The target is a C_GCAxxG_C_C family protein from Thermodesulfobacteriota.

Target sequence: MPVRSAVHSYTNERLNCAQSILKAFKERNDISSDEISAARKLGGGKADNGTCGALHSALRLLDDPEKKESVRKSFVEVAGSEQCREIRAQNLISCLQCVEVAARFLDKTDR

Starting antibody Fv, with VH and VL each numbered sequentially: VH: DVQLQESGPGLVKPSQSLSLTCSVTGYSISSGGLWNWIRQFPGNKLEWMGYIGYNGKTKYNPSLKNRVSITRDTSKNQFFLKLNSVTAEDTARYYCTRVEQLKFYWGQGTLVTVSA VL: DIVMTQSQKFMSTSVGDRVSITCKASQNIILLLAWYQQKPGQSPKLLIYSASNRFTGVPDRFTGSGSGTDFTLTINNMKSEDLADYFCQQLLRRPTTFGAGTKLELK

A model of the two together, with the target as the first chain:
Amino acid sequence: MPVRSAVHSYTNERLNCAQSILKAFKERNDISSDEISAARKLGGGKADNGTCGALHSALRLLDDPEKKESVRKSFVEVAGSEQCREIRAQNLISCLQCVEVAARFLDKTDR
Amino acid sequence: DVQLQESGPGLVKPSQSLSLTCSVTGYSISSGGLWNWIRQFPGNKLEWMGYIGYNGKTKYNPSLKNRVSITRDTSKNQFFLKLNSVTAEDTARYYCTRVEQLKFYWGQGTLVTVSA
Amino acid sequence: DIVMTQSQKFMSTSVGDRVSITCKASQNIILLLAWYQQKPGQSPKLLIYSASNRFTGVPDRFTGSGSGTDFTLTINNMKSEDLADYFCQQLLRRPTTFGAGTKLELK
């Protein structure tokens, strides 16, 4: 179960939100261990323009631009923003909840 | 702990505006969060009316568009509901709430009756 | 808007029973579902958030389950203090919307 795996990695395996998404979907998307390691740099809002790392990885794992936009919009509706700083300030959703929500939107979406 | 307390007139005449205050203690409404108004009609139906965020941005239920506004006074740590052109159908218990990590926290609610 | 349907308006039950209250969403809301208890004259009291997480201080006899469109609140070993109205709420999209409620009554 990719969603459960992403949550587990974030809470128990010392992976950041970006890494947790990549690892949970590694088999579906042929993600290497090196790619997961490289995603450590995306934690704490370090993705482009301060983007939430969970959202960043979820979008990376989709090929279809329409599916990317659908996931982005759905995530922003729940989280209030795609910017990590704004998400934290609104506190509508926690960082762990960002991982879970992003994984669930990705899981229900074909590549 | 964060406390929310509603206040305002309990009786409003039709065609007038309903105005309520939510007084917040234990947390600054400008530091974070989304600060909502929700009402409960006779018969228990609940309706989300809108919010004002920590940054002053608002969002409203489309069913109430043009009638509802939510404002705040950060110096008093209060936020406000204004509902224009009320009718008897606006009779309800009005709650202020905050949402935190997908959890809504509710005030005690205040009954507002719209009657001639 | 997402419609939340609680098909049972009333349920008769007895102390000690296992009670299951259902809630159905008009579209997939993933896990973004909360359950509330409300007694006369009181504000709604959060029981369950994110479909299955018990809120602080909620007794273990309350459990939430389901995902997608079909959700269940289960009360094991029902107690007299559990007689109340129960509501679900979806948090996927604004406006956040609520079920019409299910009232538990003594048999």

All structures and effects on binding described here are computed, and none is measured.

## Mutant 1

VH Gly53 to Asn, VL Leu92 to Ile and VL Arg93 to Thr together rank better than the starting design. In CDR-H2, glycine makes no steady contact, whereas the amide of VH Asn53 hydrogen-bonds to target Gln90. In CDR-L3, the long arginine only grazes target Ser74 and Glu77, but the compact threonine rests against Glu77 and hydrogen-bonds to it. VL Ile92 lies against target Phe105, as leucine does, and VL Asn28 gains contact with target Lys108.

The new hydrogen bonds plausibly explain the gain, although no substitution is tested alone. This mutant becomes the parent, the design on which further substitutions are made.

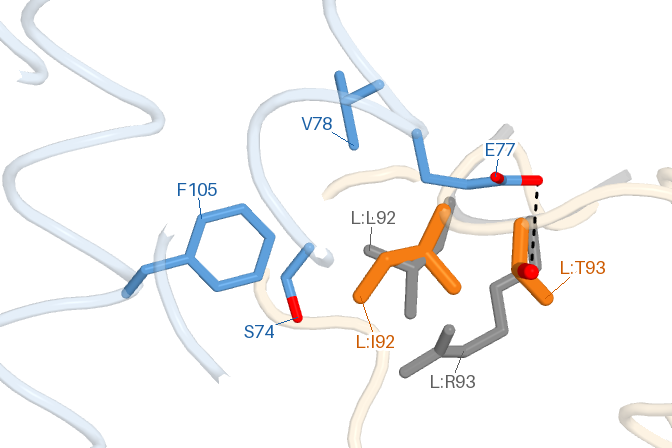
VL Leu92 to Ile and Arg93 to Thr near target Glu77 and Phe105, with old side chains gray, new ones orange and target residues blue. Each close-up shows one of several predicted models, with close polar atoms joined by dashes; some don't hold up in repeat predictions, and the text doesn't count them.

## Mutant 2

Combining VH Gly33 to Gln, VH Leu34 to Phe and VL Ile30 to Leu is expected to hurt. In CDR-H1, VH Gln33 keeps the backbone hydrogen bond to target Gln90 and adds one to Ala89, while VH Phe34 still meets target Gln90 and Leu92. In CDR-L1, VL Leu30 stays against target Arg104 and Phe105.

The losses lie elsewhere: VH Asn53 no longer bonds to target Gln90, and VL Asn28 and Leu31 leave target Lys108 and Glu100, respectively. The new shapes may nudge neighboring residues out of place. The parent is kept.

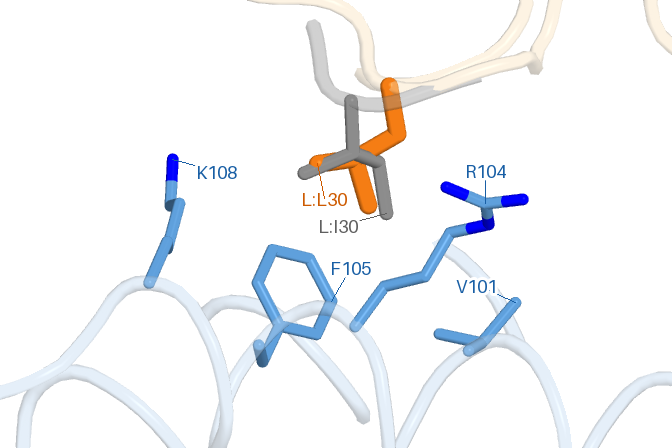
VL Ile30 to Leu beside target Val101, Arg104, Phe105 and Lys108.

## Mutant 3

With VH Leu34 to Phe, VH Asn53 to Tyr and VL Thr93 to Asp, the design ranks far worse and is dropped. It cannot be placed reliably on the target, so only the parent's contacts offer clues. Aspartate would put a negative charge where threonine bonds to the acidic target Glu77, and the two aromatic rings might crowd the region around target Gln90.

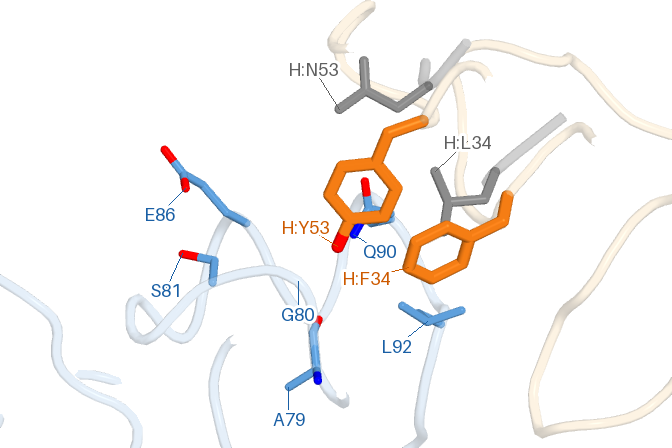
VH Leu34 to Phe and Asn53 to Tyr, laid onto the parent's pose near target Glu86, Gln90 and Leu92.

## Mutant 4

The mutant carrying VL Asn28 to Gln, Leu91 to Ala and Thr93 to Ile is predicted to bind much more weakly. VL Gln28 loses target Lys108, and VL Ala91 gives up a faint contact with target Val78. Isoleucine is branched like threonine but has no hydroxyl, so VL Ile93 merely brushes target Glu77 and Val78.

VL Ile92 gains packing against target Val78, but VH Gly33 and Gln101 lose their hydrogen bonds to target Gln90 and Gln97, and VL Leu31 leaves target Arg104. The fit seems to loosen across both chains, and the parent stays.

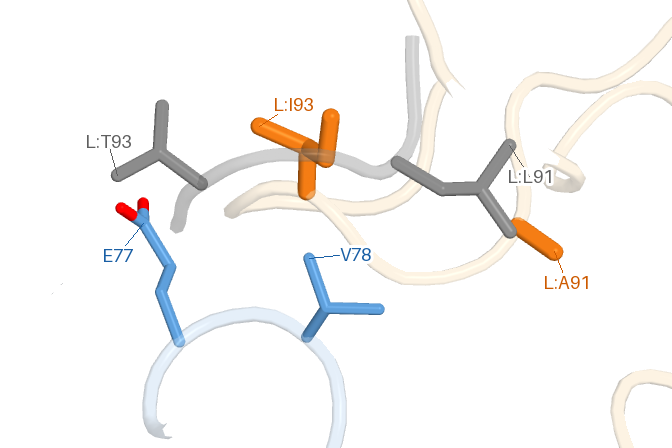
VL Thr93 to Ile and Leu91 to Ala near target Glu77 and Val78.

## Mutant 5

VH Ser31 to Arg, VH Tyr54 to Leu and VL Leu31 to Ser are jointly expected to help. VL Leu31 lies against target Glu100 and Arg104, a charged patch of helix. Serine keeps the Arg104 contact and adds a hydrogen bond to it, which probably suits this polar surface better. VH Leu54 covers target Ala89 and Gln90 as tyrosine does, and VH position 31 only skims Ala89 with either side chain.

Elsewhere, VL Arg94 gains a salt bridge to target Glu77, and VH Glu100 and Gln101 settle against target Asn91. In exchange, VH Leu34 and Asn53 lose their hold on target Gln90, and VH Val99 eases off target Leu92. All three substitutions enter the new parent.

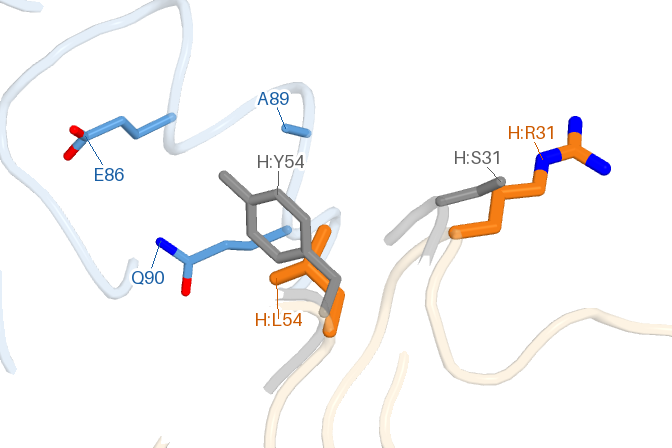
VH Tyr54 to Leu and Ser31 to Arg near target Glu86, Ala89 and Gln90.

## Mutant 6

VH Leu102 to Ile, VL Leu32 to Ile and VL Tyr49 to Ile give a design far inferior by the score. No dependable complex emerges, and the parent is retained. There, VH Leu102 in CDR-H3 pairs its backbone with target Leu92 and leans on Gln97. VL Leu32 meets target Val78, and the framework residue VL Tyr49 grazes target Gln97. Isoleucine branches closer to the backbone than leucine and may fit these sites poorly, though losing the framework ring could also matter.

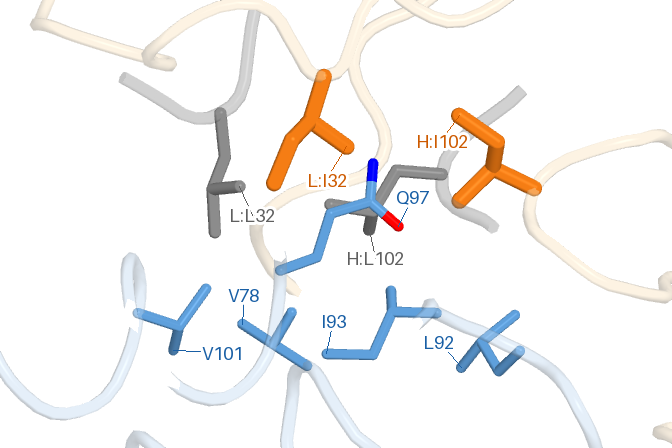
VH Leu102 to Ile and VL Leu32 to Ile near target Val78, Leu92, Ile93 and Gln97.

## Mutant 7

Pairing VH Gln101 to Thr with VL Ile92 to Leu is expected to hurt greatly. The binding geometry becomes uncertain, and neither substitution is kept. In the parent, VH Gln101 pairs its backbone with target Asn91 and Leu92, hydrogen-bonds further to Asn91 and Gln97, and rests on Ser94. Threonine is probably too short to reproduce this network. Since leucine at VL position 92 already contacts target Phe105 in the starting design, suspicion falls mainly on the VH substitution.

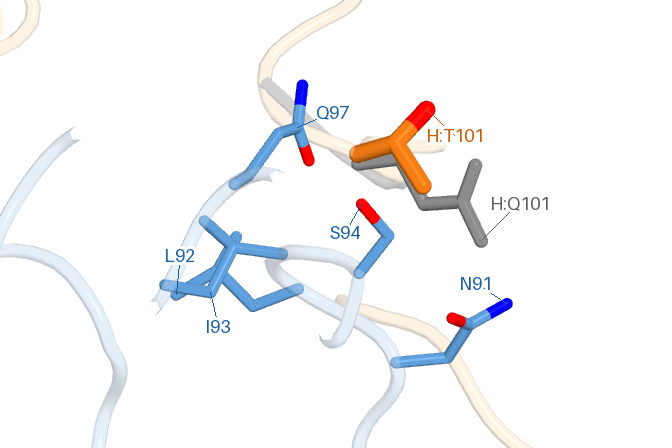
VH Gln101 to Thr beside target Asn91, Leu92, Ser94 and Gln97.

## Mutant 8

VH Val99 to Tyr with VL Ile92 to Leu ranks about level with the parent, which stays in place. The larger tyrosine in CDR-H3 packs against target Leu92, which valine scarcely reaches, and VL Leu92 maintains contact with target Phe105. However, target Glu77 loses its salbridge partner, VH Lys59, and its hydrogen bond from VL Thr93, so gains and losses may cancel. The tolerance of VL Leu92 here also points to VH Thr101 as the trouble in mutant 7.

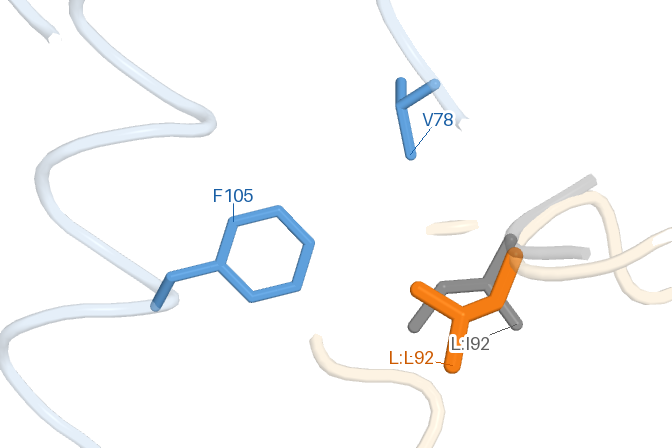
VL Ile92 to Leu near target Val78 and Phe105.

## Mutant 9

Much weaker binding is predicted for VH Leu102 to Phe, VL Ile30 to Leu and VL Ser31 to Thr. The model finds no convincing placement, and the mutant is set aside. A rigid ring at VH position 102 might disturb the backbone pairing with target Leu92. The CDR-L1 substitutions preserve chemical character but alter the shapes presented to target Arg104 and Phe105, so they may contribute too.

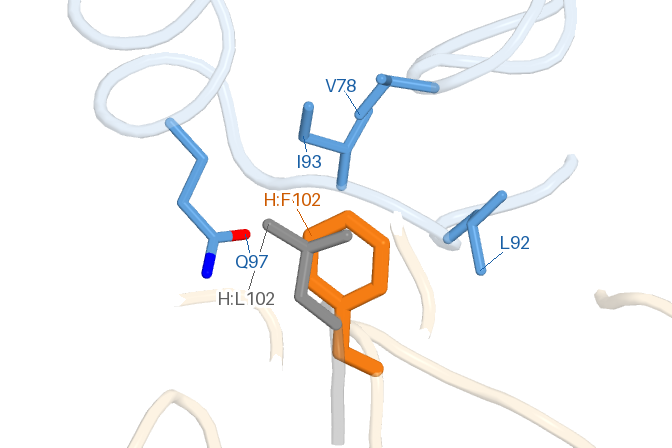
VH Leu102 to Phe near target Val78, Leu92, Ile93 and Gln97.

## Mutant 10

VH Lys59 to Arg and VL Arg94 to Tyr make the design superior by the score. In CDR-H2, arginine preserves lysine's salt bridge to target Glu77. VL Tyr94 keeps the hydrogen bond from its own backbone to Glu77, but gives up the old arginine's salt bridge and its bond to the glutamate's backbone. VH Glu100 also stops packing against target Asn91.

These contacts do not explain the improvement. Perhaps one well-placed positive side chain is enough for target Glu77. Both substitutions are carried into the new parent.

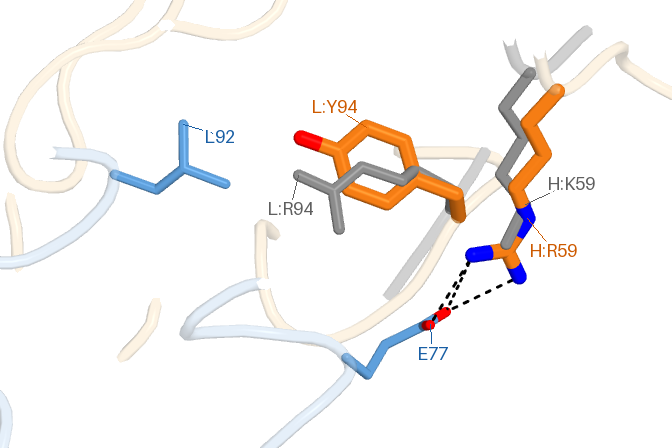
VL Arg94 to Tyr and VH Lys59 to Arg near target Glu77 and Leu92.

## Mutant 11

VH Gly33 to Ala plus VL Ile30 to Trp ranks far worse. With no trustworthy structure for the complex, the cause remains open. In the parent, VL Ile30 nestles among target Arg104, Phe105 and Lys108, where the ring and the hydrocarbon stems of the charged residues offer a nonpolar surface. Tryptophan may be too bulky for it. Alanine adds only a methyl group where VH Gly33 bonds to the backbone of target Gln90. Neither substitution is adopted.

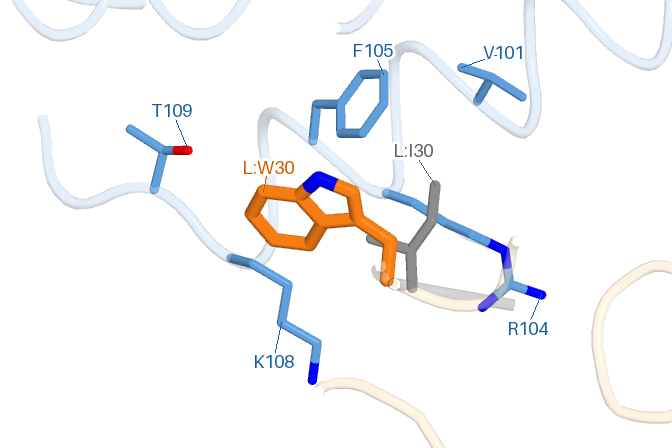
VL Ile30 to Trp beside target Arg104, Phe105 and Lys108.

## Mutant 12

Together, VH Gly33 to Asp, VH Leu54 to Ile and VL Tyr94 to Phe are expected to hurt badly. VH Asp33 keeps the backbone bond to target Gln90 and gains a hydrogen bond to Asn91, but VH Glu100 loses its own bond to Asn91 and VH Gln101 stops packing there. VH Ile54 holds target Ala89 but not Gln90. VL Phe94 loses the backbone bond to target Glu77.

New packing by VH Leu34, VH Leu102 and VL Leu32, against target Gln90, Leu92 and Val101 respectively, apparently cannot compensate. The parent is unchanged.

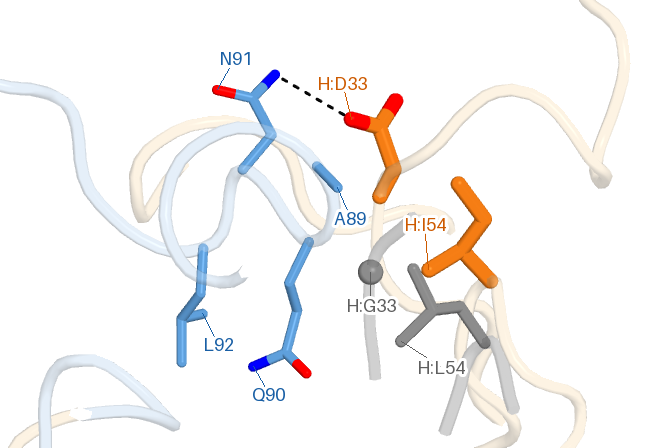
VH Gly33 to Asp and Leu54 to Ile near target Ala89, Gln90 and Asn91.

## Mutant 13

VH Gly33 to Thr, VL Asn28 to Gln and VL Tyr94 to Lys leave predicted binding essentially unchanged. VH Thr33 retains the hydrogen bond to target Gln90, and VL Lys94 the one to target Glu77. Both bonds use the antibody's backbone, which may explain why such different side chains can serve. VL Gln28 makes only glancing contact with target Lys108, and VH Gln101 loses its packing against target Asn91. The substitutions are not carried forward.

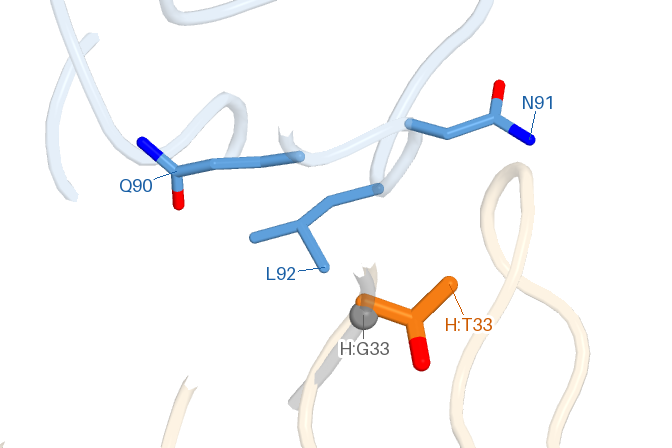
VH Gly33 to Thr beside target Gln90, Asn91 and Leu92.

## Mutant 14

With VL Ile92 to Ser and Tyr94 to Arg, the mutant is markedly inferior by the score and is discarded. Its position on the target is unresolved. Arginine at VL position 94 bonds to target Glu77 in earlier parents, so the likelier cause is serine, a small polar replacement for the hydrocarbon against target Phe105. Still, VL Arg94 now shares the neighborhood with VH Arg59, and the two might interfere.

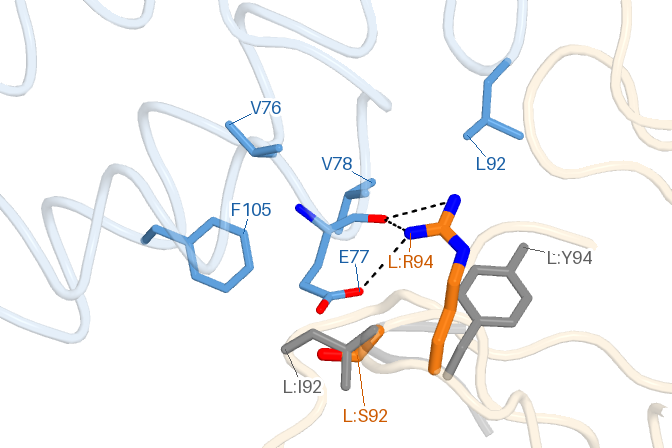
VL Tyr94 to Arg and Ile92 to Ser near target Glu77, Val78 and Phe105.

## Mutant 15

VH Leu102 to Asp with VL Ile30 to Val is predicted to bind far more weakly. No reliable binding mode is found, and the parent stands. Its VH Leu102 sits against target Ile93 and Gln97, where aspartate would probably shed water without finding an opposite charge. Valine also trims the side chain that reaches target Arg104, Phe105 and Lys108, which may add to the cost.

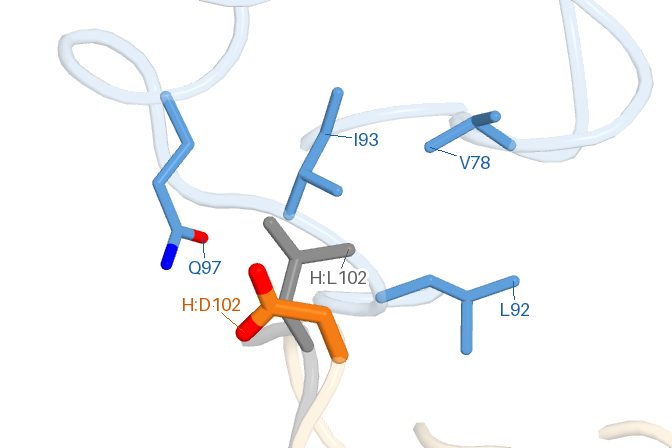
VH Leu102 to Asp, laid onto the parent's pose near target Leu92, Ile93 and Gln97.

## Mutant 16

VH Leu34 to Gln, VH Leu102 to Asp and VL Ile92 to Arg rank much worse as a set and are not kept. The modelled complex is too uncertain to supply contacts. In the parent, these side chains pack against target Leu92, Ile93 and Phe105, respectively. Each substitution offers a polar or charged group to a hydrophobic partner, a plausible reason for the decline.

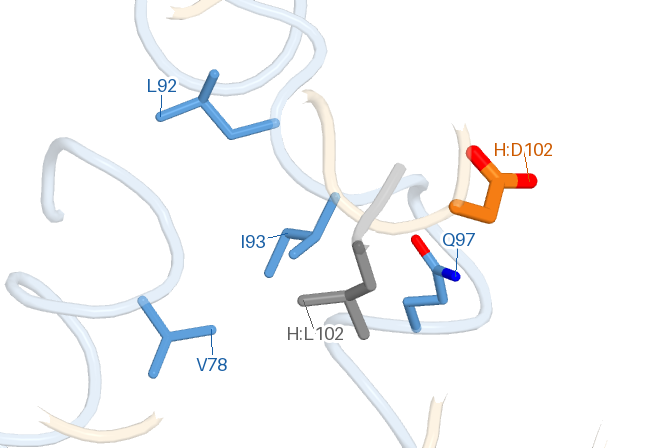
VH Leu102 to Asp, overlaid on the parent's pose with target Val78, Leu92, Ile93 and Gln97.

## Mutant 17

VL Ser31 to Gly, Ile92 to Gly and Tyr94 to Leu are expected to hurt severely. Without the hydroxyl, VL Gly31 loses the hydrogen bond to target Arg104. VL Gly92 leaves target Phe105 and only brushes Val78. VL Leu94 keeps the backbone bond to target Glu77, although VL Thr93 no longer packs there. The glycines probably cost both contact surface and loop rigidity, and the parent is retained.

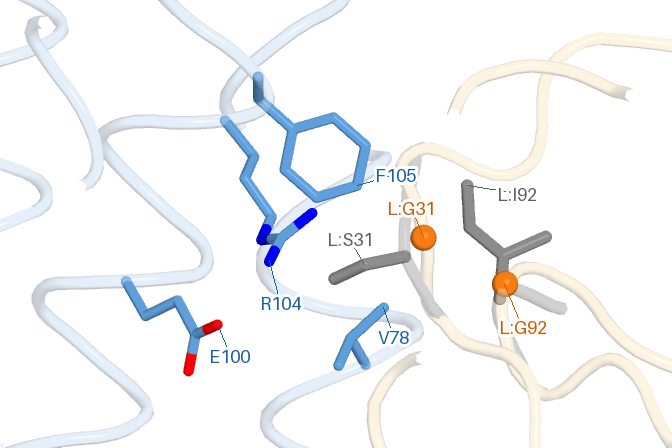
VL Ile92 to Gly and Ser31 to Gly near target Val78, Arg104 and Phe105.

## What the predictions favor

The best design is mutant 10, which includes the substitutions of mutants 1 and 5 and ranks far better than the start, with a confidently predicted interface.

Its sequence: VH: DVQLQESGPGLVKPSQSLSLTCSVTGYSISRGGLWNWIRQFPGNKLEWMGYINLNGKTRYNPSLKNRVSITRDTSKNQFFLKLNSVTAEDTARYYCTRVEQLKFYWGQGTLVTVSA VL: DIVMTQSQKFMSTSVGDRVSITCKASQNIISLLAWYQQKPGQSPKLLIYSASNRFTGVPDRFTGSGSGTDFTLTINNMKSEDLADYFCQQLITYPTTFGAGTKLELK

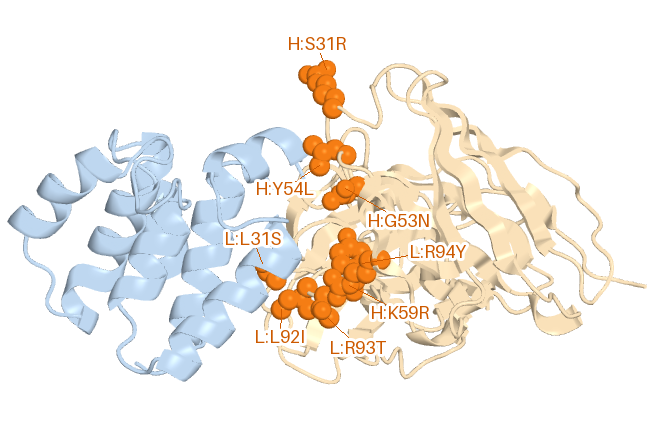
The whole final complex, with the target pale blue, the antibody pale orange and side chains that differ from the start as orange spheres.

Because substitutions always come in groups, preferences at single positions are inferences. Along the target stretch from Ala89 to Gln97, the predictions favor CDR-H3 backbone pairing, with glutamine at VH position 101 and leucine at 102. VH Leu34 and Leu54 add packing, and the backbone of VH position 33 bonds to target Gln90.

On the target helix bearing Arg104 and Phe105, they favor medium-sized aliphatic side chains, isoleucine at VL position 30 and isoleucine or leucine at 92, with a small hydrogen-bonding serine at 31. At target Glu77, they favor a positive charge at VH position 59, a hydroxyl at VL position 93 and an intact backbone bond from VL position 94, where tyrosine or lysine can serve.

The predictions disfavor shortening VH Gln101, reshaping or charging VH Leu102, enlarging VL Ile30, putting glycine or a polar residue opposite target Phe105, and placing an acid beside target Glu77.